Side-chain changes in an antibody Fv modelled against a DUF4262 domain-containing protein

The target was a DUF4262 domain-containing protein from the Terrabacteria group: MQVSIQTIMQLPEEYKFILRTIWHPEEGDSYFFLNSLNEPSPVMTFVIGNRIQFAENQNNSYPLFSIHQMMNIIEDYGGYTLYTKLVNKASSINELFCILWDAIVCILDDGESPEYWGLTIPTFERKYSEFELPILL

The starting Fv, numbered sequentially along each chain, was: VH: EVQLVESGGGLVQPGGSLRLSCAASGFHRKSPIKHWVRQAPGKGLEWVAVIHKRSDSTAYADSVKGRFTISADTSKNTAYLQMNSLRAEDTAVYYCARTFKLLKNVLIYWGQGTLVTVSS VL: DIQMTQSPSSLSASVGDRVTITCRASQDIKNKLAWYQQKPGKAPKLLIYSATKYFSGVPSRFSGSGSGTDFTLTISSLQPEDFATYYCQQSKDRPGTFGQGTKVEIK

In silico complex, binder last:
Amino acid sequence: MQVSIQTIMQLPEEYKFILRTIWHPEEGDSYFFLNSLNEPSPVMTFVIGNRIQFAENQNNSYPLFSIHQMMNIIEDYGGYTLYTKLVNKASSINELFCILWDAIVCILDDGESPEYWGLTIPTFERKYSEFELPILL
Amino acid sequence: EVQLVESGGGLVQPGGSLRLSCAASGFHRKSPIKHWVRQAPGKGLEWVAVIHKRSDSTAYADSVKGRFTISADTSKNTAYLQMNSLRAEDTAVYYCARTFKLLKNVLIYWGQGTLVTVSS
Amino acid sequence: DIQMTQSPSSLSASVGDRVTITCRASQDIKNKLAWYQQKPGKAPKLLIYSATKYFSGVPSRFSGSGSGTDFTLTISSLQPEDFATYYCQQSKDRPGTFGQGTKVEIK
């Protein structure tokens, strides 16, 4: 389970820049790139053999974070206490995914709202559970 | 395009005061975390102060505590460094820099700097 | 405050040389180390953060390594545009202290 292209494309440009900046590609990471018309590629899988081609597209490539990657980012940002609070809100893997993504967005927005920690799970879950990749934009 | 622009530098006598400004533009978010870093002529970088969004917290280098005050006006995307009781050793180029919370104290965006000269 | 000590303070090198700059922290900073490049009259630019991670647009000849207290910046094949002063910075705690700098000059 991973963040969709549509979810990343809907972010403000500054947030997309931050995600690109914190991402260091590893074998098996999911990503996409934008062409010269700002159109997204299909979902790609990073392999070390593609490093030269990837370097040419580095400024146009965006990670599609998995649950595990989001947990690592959140733990690095807010420590084990923040991570534990978020996990304890979830009653399913789909709820956990939505809670973790909302936490990432809150961190991108510099985490100033206490209300953010009580995110609306059903709305977020619907947004992600229905779409893995955008077929039409 | 994202920019940080410092202003308010100049020549001042020892014991005097100056207020530096750091105006941010081109950012989607009003930057809540701003740093001041200074560099004396021919010397290295010295971190001076930081302010976190909504003025919740500040921190200062020991060399400036009690003399310098960092503040921010988020409605103007501007941070300030009030420098009082200036000394000759405060002579430096003062840079404004920004980070994001995900990167903690790593300084991603830098302004061009403003020169403060403290001399009789 | 966490003290950062760079070495050497300066070096002379030729285009194509492998250059190594070291940085030592006075206490464990885990991987919370950044490297900056500064050219005369310009503001510093971020090269490396979290000890090993490349900032966007940084050439692949730059690499960072280390953890804990000992860190290294390596330039695998020095280019004309790489003659500058390099700074390490611990990003673990406030204040985010800098090393003294390493000036890389043309031999």

All structures and changes in binding described here were computed, and none was measured experimentally.

1. Heavy K101Y + light K53S, in CDR-H3 and CDR-L2, ranked worse than the starting design, which remained the parent. Neither Fv could be placed reliably on the target, so contacts could not explain the effect of removing these lysines.

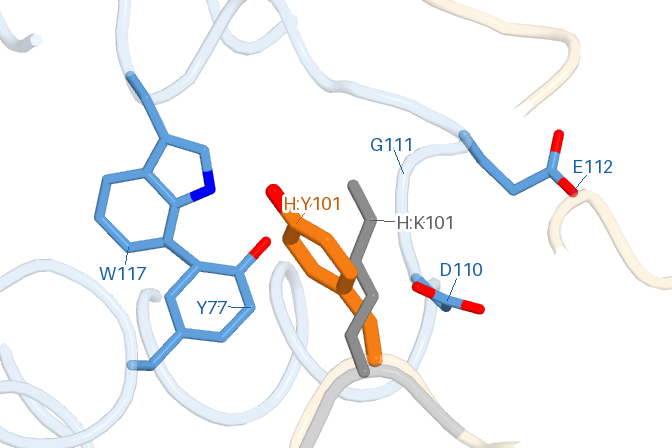
Heavy K101Y near target Tyr77, Asp110, Glu112 and Trp117, with old side chains gray, new ones orange and target residues blue. Dashes in these pictures mark polar contacts in a single prediction; some don't hold up in repeat predictions, and the text doesn't count them.

2. Heavy R29T + P32N + F100H was predicted to stabilize the complex and became the parent. A defined binding mode emerged. In CDR-H1, Thr29 hydrogen-bonded to target Glu14 through its side chain and backbone, while Asn32 only grazed target Asp110. In CDR-H3, His100 lay against target Ile18 and hydrogen-bonded to the backbone of Ile107 and Leu108, which a phenylalanine ring cannot do. These polar side chains may have anchored the loops, although their contributions were not separated.

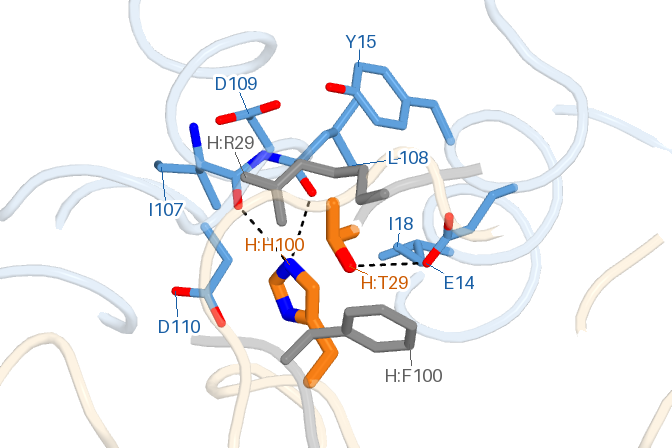
Heavy R29T + F100H with target Glu14, Ile18 and Ile107 to Asp110.

3. Heavy T29A + light Y54N + S56D was expected to reduce affinity and was discarded. Ala29, lacking a hydroxyl, lost hold of target Glu14, and neighbouring heavy His28 and Lys30 lost backbone hydrogen bonds. In CDR-L2, Asp56 gained a salt bridge to target Arg20, and position 54 remained marginal. The loosening of CDR-H1 probably outweighed the new ion pair.

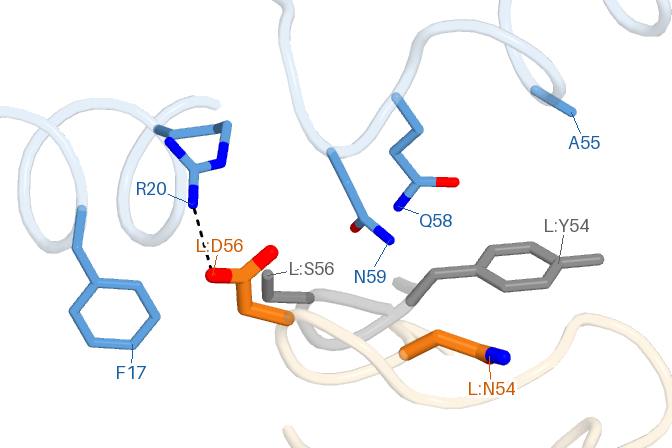
Light Y54N + S56D with target Phe17, Arg20, Gln58 and Asn59.

4. Heavy K30R + light K53R ranked better, and both arginines were carried forward. Heavy Arg30 kept the lysine's salt bridge and backbone pairing with target Asp109 and added another backbone hydrogen bond to it. Light Arg53 still bound the backbone of target Arg20 and Trp23 and now hydrogen-bonded to His24. Arginine preserves the charge while offering more hydrogen-bond donors, which may have suited these oxygen-rich sites.

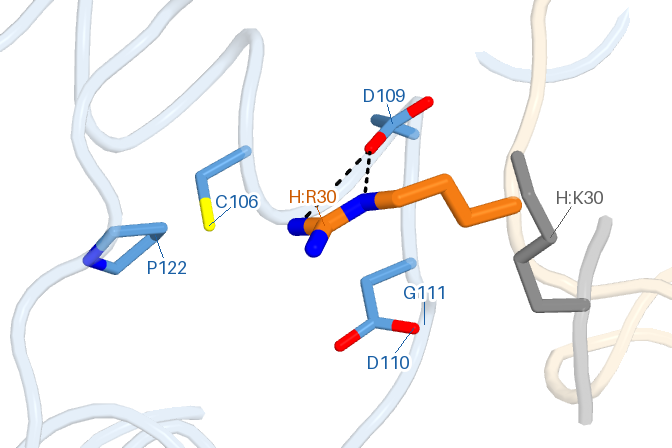
Heavy K30R with target Asp109, Asp110 and Gly111.

5. With heavy T29D + L103I + light S56H, the complex was predicted to be destabilized, and the parent was kept. Asp29 no longer engaged target Glu14, plausibly because the carboxylates repelled each other, and heavy Phe27 and His28 also lost contacts there. Light His56 exchanged target Arg20 for Glu13. Heavy Ile103 extended its packing from target Phe17 and Thr21 to Ile18, making it a less likely culprit.

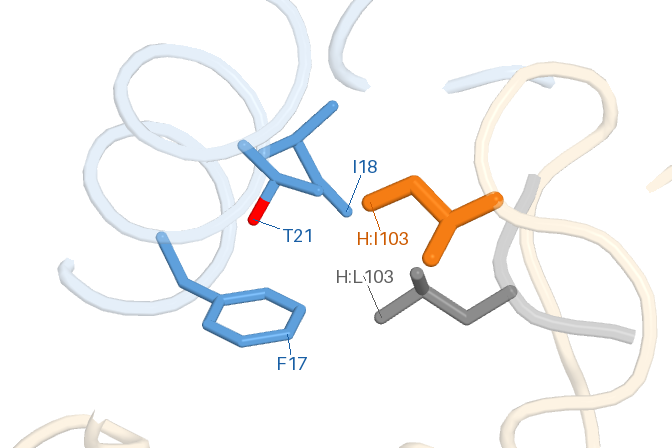
Heavy L103I with target Phe17, Ile18 and Thr21.

6. Heavy L102R + light Y49L + Y54M ranked far worse and was rejected. No dependable binding mode remained. In the parent, heavy Leu102 had rested on target Tyr77, light framework Tyr49 on Phe17 and Thr21, and light Tyr54 on Asn59. A charge at a hydrophobic contact, or the loss of the Tyr49 ring, could each account for the result.

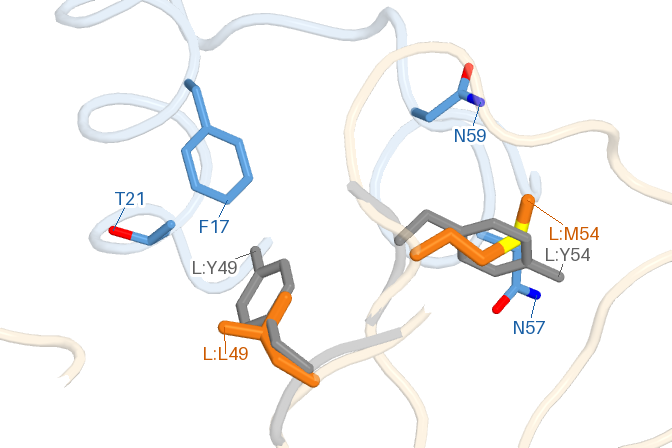
Light Y49L + Y54M, superimposed on the parent's pose, with target Phe17, Thr21 and Asn59.

7. Heavy K101G + L102V + light G96L was expected to enhance affinity and gave the next parent. Whereas Leu102 had touched target Tyr77 and Gly111, the smaller Val102 nestled among Ile18, Ile22 and Tyr77. Gly101 gave up most of the lysine's contact with target Gly111, and heavy His52 gained a hydrogen bond to Glu112. Trimming CDR-H3 may have let it settle into the hydrophobic patch. Light position 96, in CDR-L3, made no persistent contact before or after.

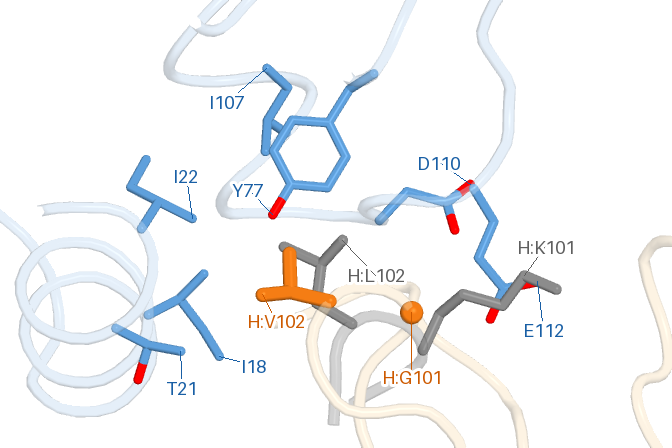
Heavy K101G + L102V with target Ile18, Ile22, Tyr77 and Glu112.

8. For heavy H28Y + I33M + Y109S, the prediction was a strongly destabilized complex, so the parent stood. His28 had packed on target Pro12 and bound Glu14 through its backbone, but Tyr28 merely brushed Asp109. Met33 retreated from target Glu112, Ser109 lost a faint contact with Glu14, and heavy Thr29 lost its bonds to Glu14. The larger ring may have displaced CDR-H1.

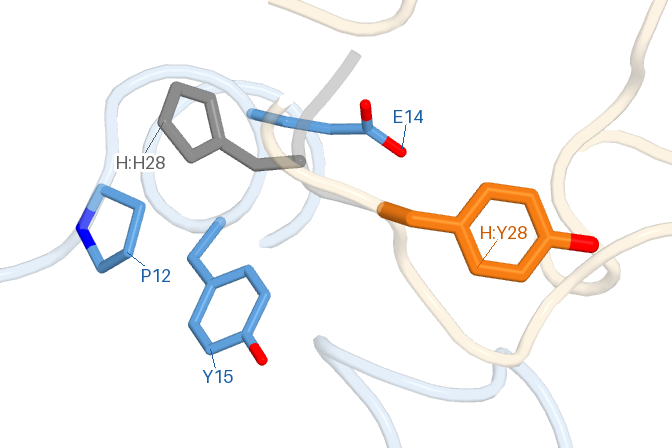
Heavy H28Y with target Pro12, Glu14 and Tyr15.

9. Heavy S31H + I33H + H52W ranked below the parent and was set aside. His33 gained a hydrogen bond to target Glu112, but Trp52 in CDR-H2 lost one. His31 and its neighbour Arg30 both lost backbone pairing with target Asp109. The added bulk may have fitted poorly against this acidic loop.

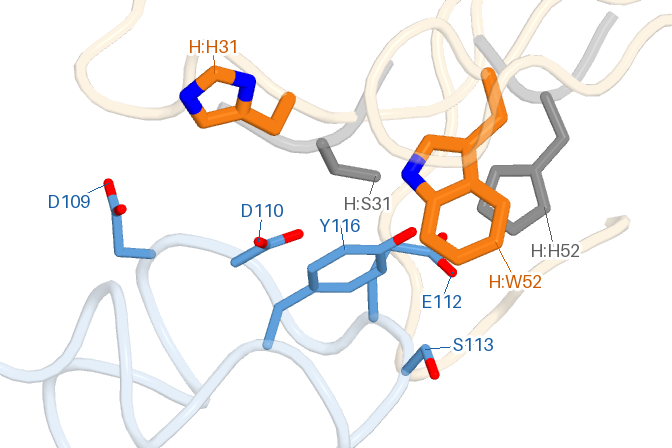
Heavy S31H + H52W with target Asp109, Asp110, Glu112 and Tyr116.

10. Heavy F27I + S31R + light S56N was expected to reduce affinity sharply and was not retained. Arg31 formed a salt bridge with target Glu14, but Ile27 lost the phenylalanine's packing on that residue, and heavy His28 and Thr29 lost their backbone bonds to it. Light Asn56 preserved the hydrogen bond to target Arg20. The new ion pair apparently could not replace the original CDR-H1 arrangement.

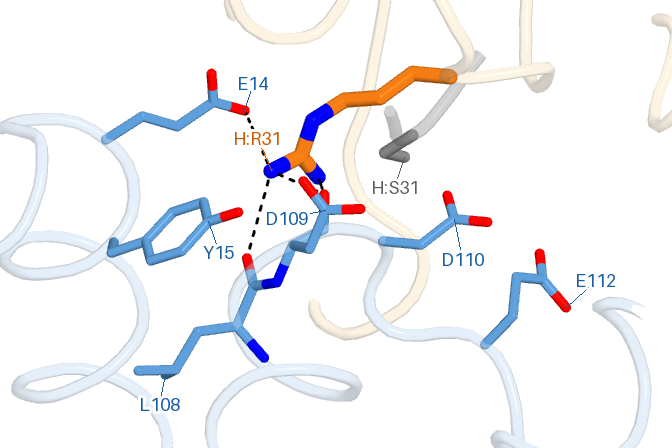
Heavy S31R with target Glu14, Leu108 and Asp109.

11. Heavy F27W + S31D + light R53M was predicted to destabilize the complex, leaving the parent in place. Trp27 spread over target Pro12, Glu14 and Tyr15, while heavy His28 lost its contacts with Pro12 and Glu14. Asp31 disengaged from target Asp109 and Asp110. Light Met53 could not reproduce the arginine's hydrogen bonds to the backbone of target Arg20 and Trp23, a plausible cost.

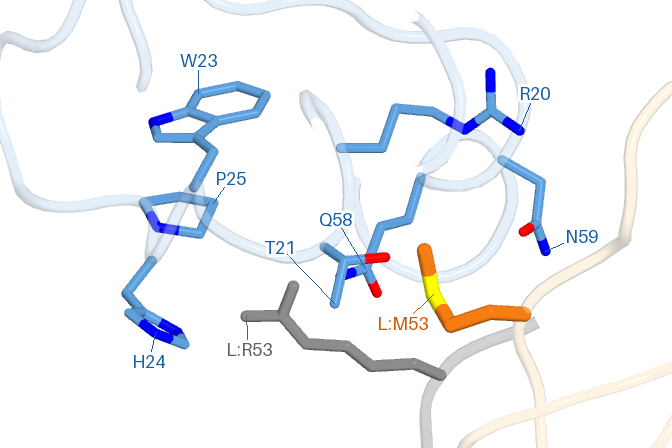
Light R53M with target Arg20, Trp23, His24, Gln58 and Asn59.

12. Heavy H28W + light F55G + S56R ranked worse and was dropped. Trp28 moved from target Pro12 towards Ile18, Leu108 and Asp109, and heavy Thr29 lost Glu14, as it had beside Tyr28. Light Gly55 had no ring to pack on target Phe17, and Arg56 left Arg20 for a salt bridge with Glu14. Again, new contacts seemed not to compensate for a rearranged CDR-H1.

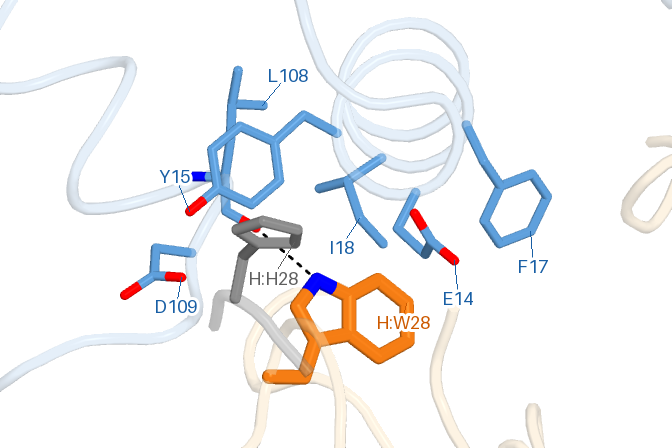
Heavy H28W, with the parent superimposed on the variant's pose, near target Glu14, Ile18, Leu108 and Asp109.

13. Heavy S31D + L103I + light Y54L was predicted to stabilize the complex and replaced the parent. Asp31 again lost its target contacts, but heavy Asn32 now hydrogen-bonded to target Asp110 and Glu112. Ile103 kept the leucine's packing on target Phe17 and Thr21, and heavy Val102 also reached Thr21. Light Leu54 stayed on target Asn59 but lost a backbone bond to Gln58. The Asn32 bonds may have helped, but the contacts at the changed positions did not explain the gain. Both heavy changes had appeared in poorer variants, so their effects may have depended on context or been masked.

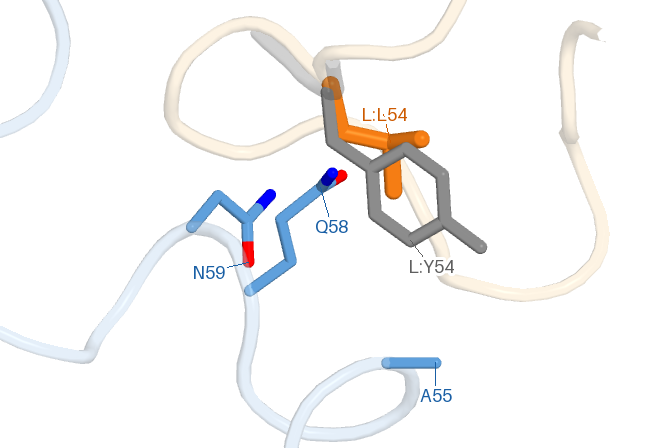
Light Y54L with target Ala55, Gln58 and Asn59.

14. A large reduction in affinity was expected for heavy F27Q + R30K + S55R, which was not adopted. Gln27 lost the packing on target Glu14, and heavy His28 and Thr29 lost hydrogen bonds to it. Lys30 kept the salt bridge to target Asp109 but not the backbone bonds. In CDR-H2, previously unengaged position 55 gained a salt bridge to target Glu112, which seemingly did not offset these losses.

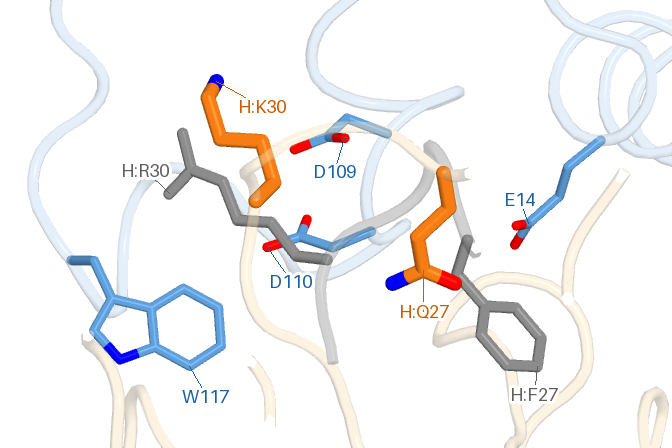
Heavy F27Q + R30K with target Glu14, Asp109, Asp110 and Trp117.

15. Heavy H28F + T29K + R30K ranked far below the parent and was discarded. Phe28 packed on target Glu14, Tyr15 and Asp109 without the earlier backbone bond. Lys29 lost Glu14 despite its complementary charge, and Lys30 left Asp109 for target Trp117. Light Arg53 also lost hydrogen bonds, suggesting that the disturbance spread across the interface.

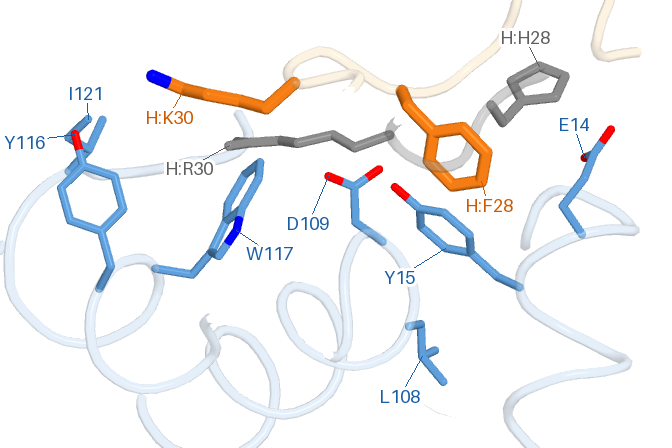
Heavy H28F + R30K with target Glu14, Tyr15, Asp109 and Trp117.

The best design was variant 13, which ranked far better than the start and had a confidently predicted interface. It carried heavy R29T + K30R + S31D + P32N + F100H + K101G + L102V + L103I and light K53R + Y54L + G96L.

Its sequence was: VH: EVQLVESGGGLVQPGGSLRLSCAASGFHTRDNIKHWVRQAPGKGLEWVAVIHKRSDSTAYADSVKGRFTISADTSKNTAYLQMNSLRAEDTAVYYCARTHGVIKNVLIYWGQGTLVTVSS VL: DIQMTQSPSSLSASVGDRVTITCRASQDIKNKLAWYQQKPGKAPKLLIYSATRLFSGVPSRFSGSGSGTDFTLTISSLQPEDFATYYCQQSKDRPLTFGQGTKVEIK

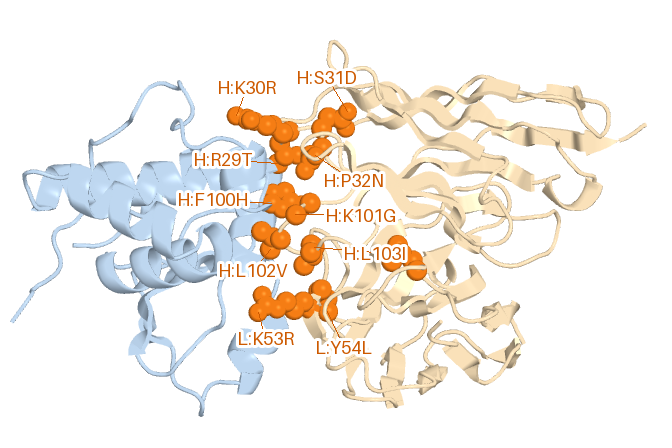
The final complex, with the target pale blue, the Fv pale orange and side chains differing from the start shown as orange spheres.

Although no change was tested alone, the predictions favored a CDR-H1 that bridged target Glu14 and Asp109, with an aromatic Phe27, a compact His28, the hydroxyl of Thr29 and the guanidinium of Arg30. Target Asp110 and Glu112 were served by hydrogen-bond donors at heavy 32 and 52 and by heavy Arg54. In CDR-H3, the predictions favored His100 against the backbone of target Ile107 and Leu108, glycine at 101, and branched aliphatic residues at 102 and 103 on the patch formed by target Phe17, Ile18, Thr21, Ile22 and Tyr77. On the light chain, they favored aromatic Tyr49 and Phe55 on target Phe17, Ser56 beside Arg20, and Arg53 bonding to His24 and the backbone preceding it.

The predictions argued against larger rings at heavy 28, replacing heavy Phe27 or Thr29, a charge at heavy 102, and loss of hydrogen-bond donors at light 53. Added salt bridges did not rescue variants in which CDR-H1 had lost its hydrogen bonds to target Glu14.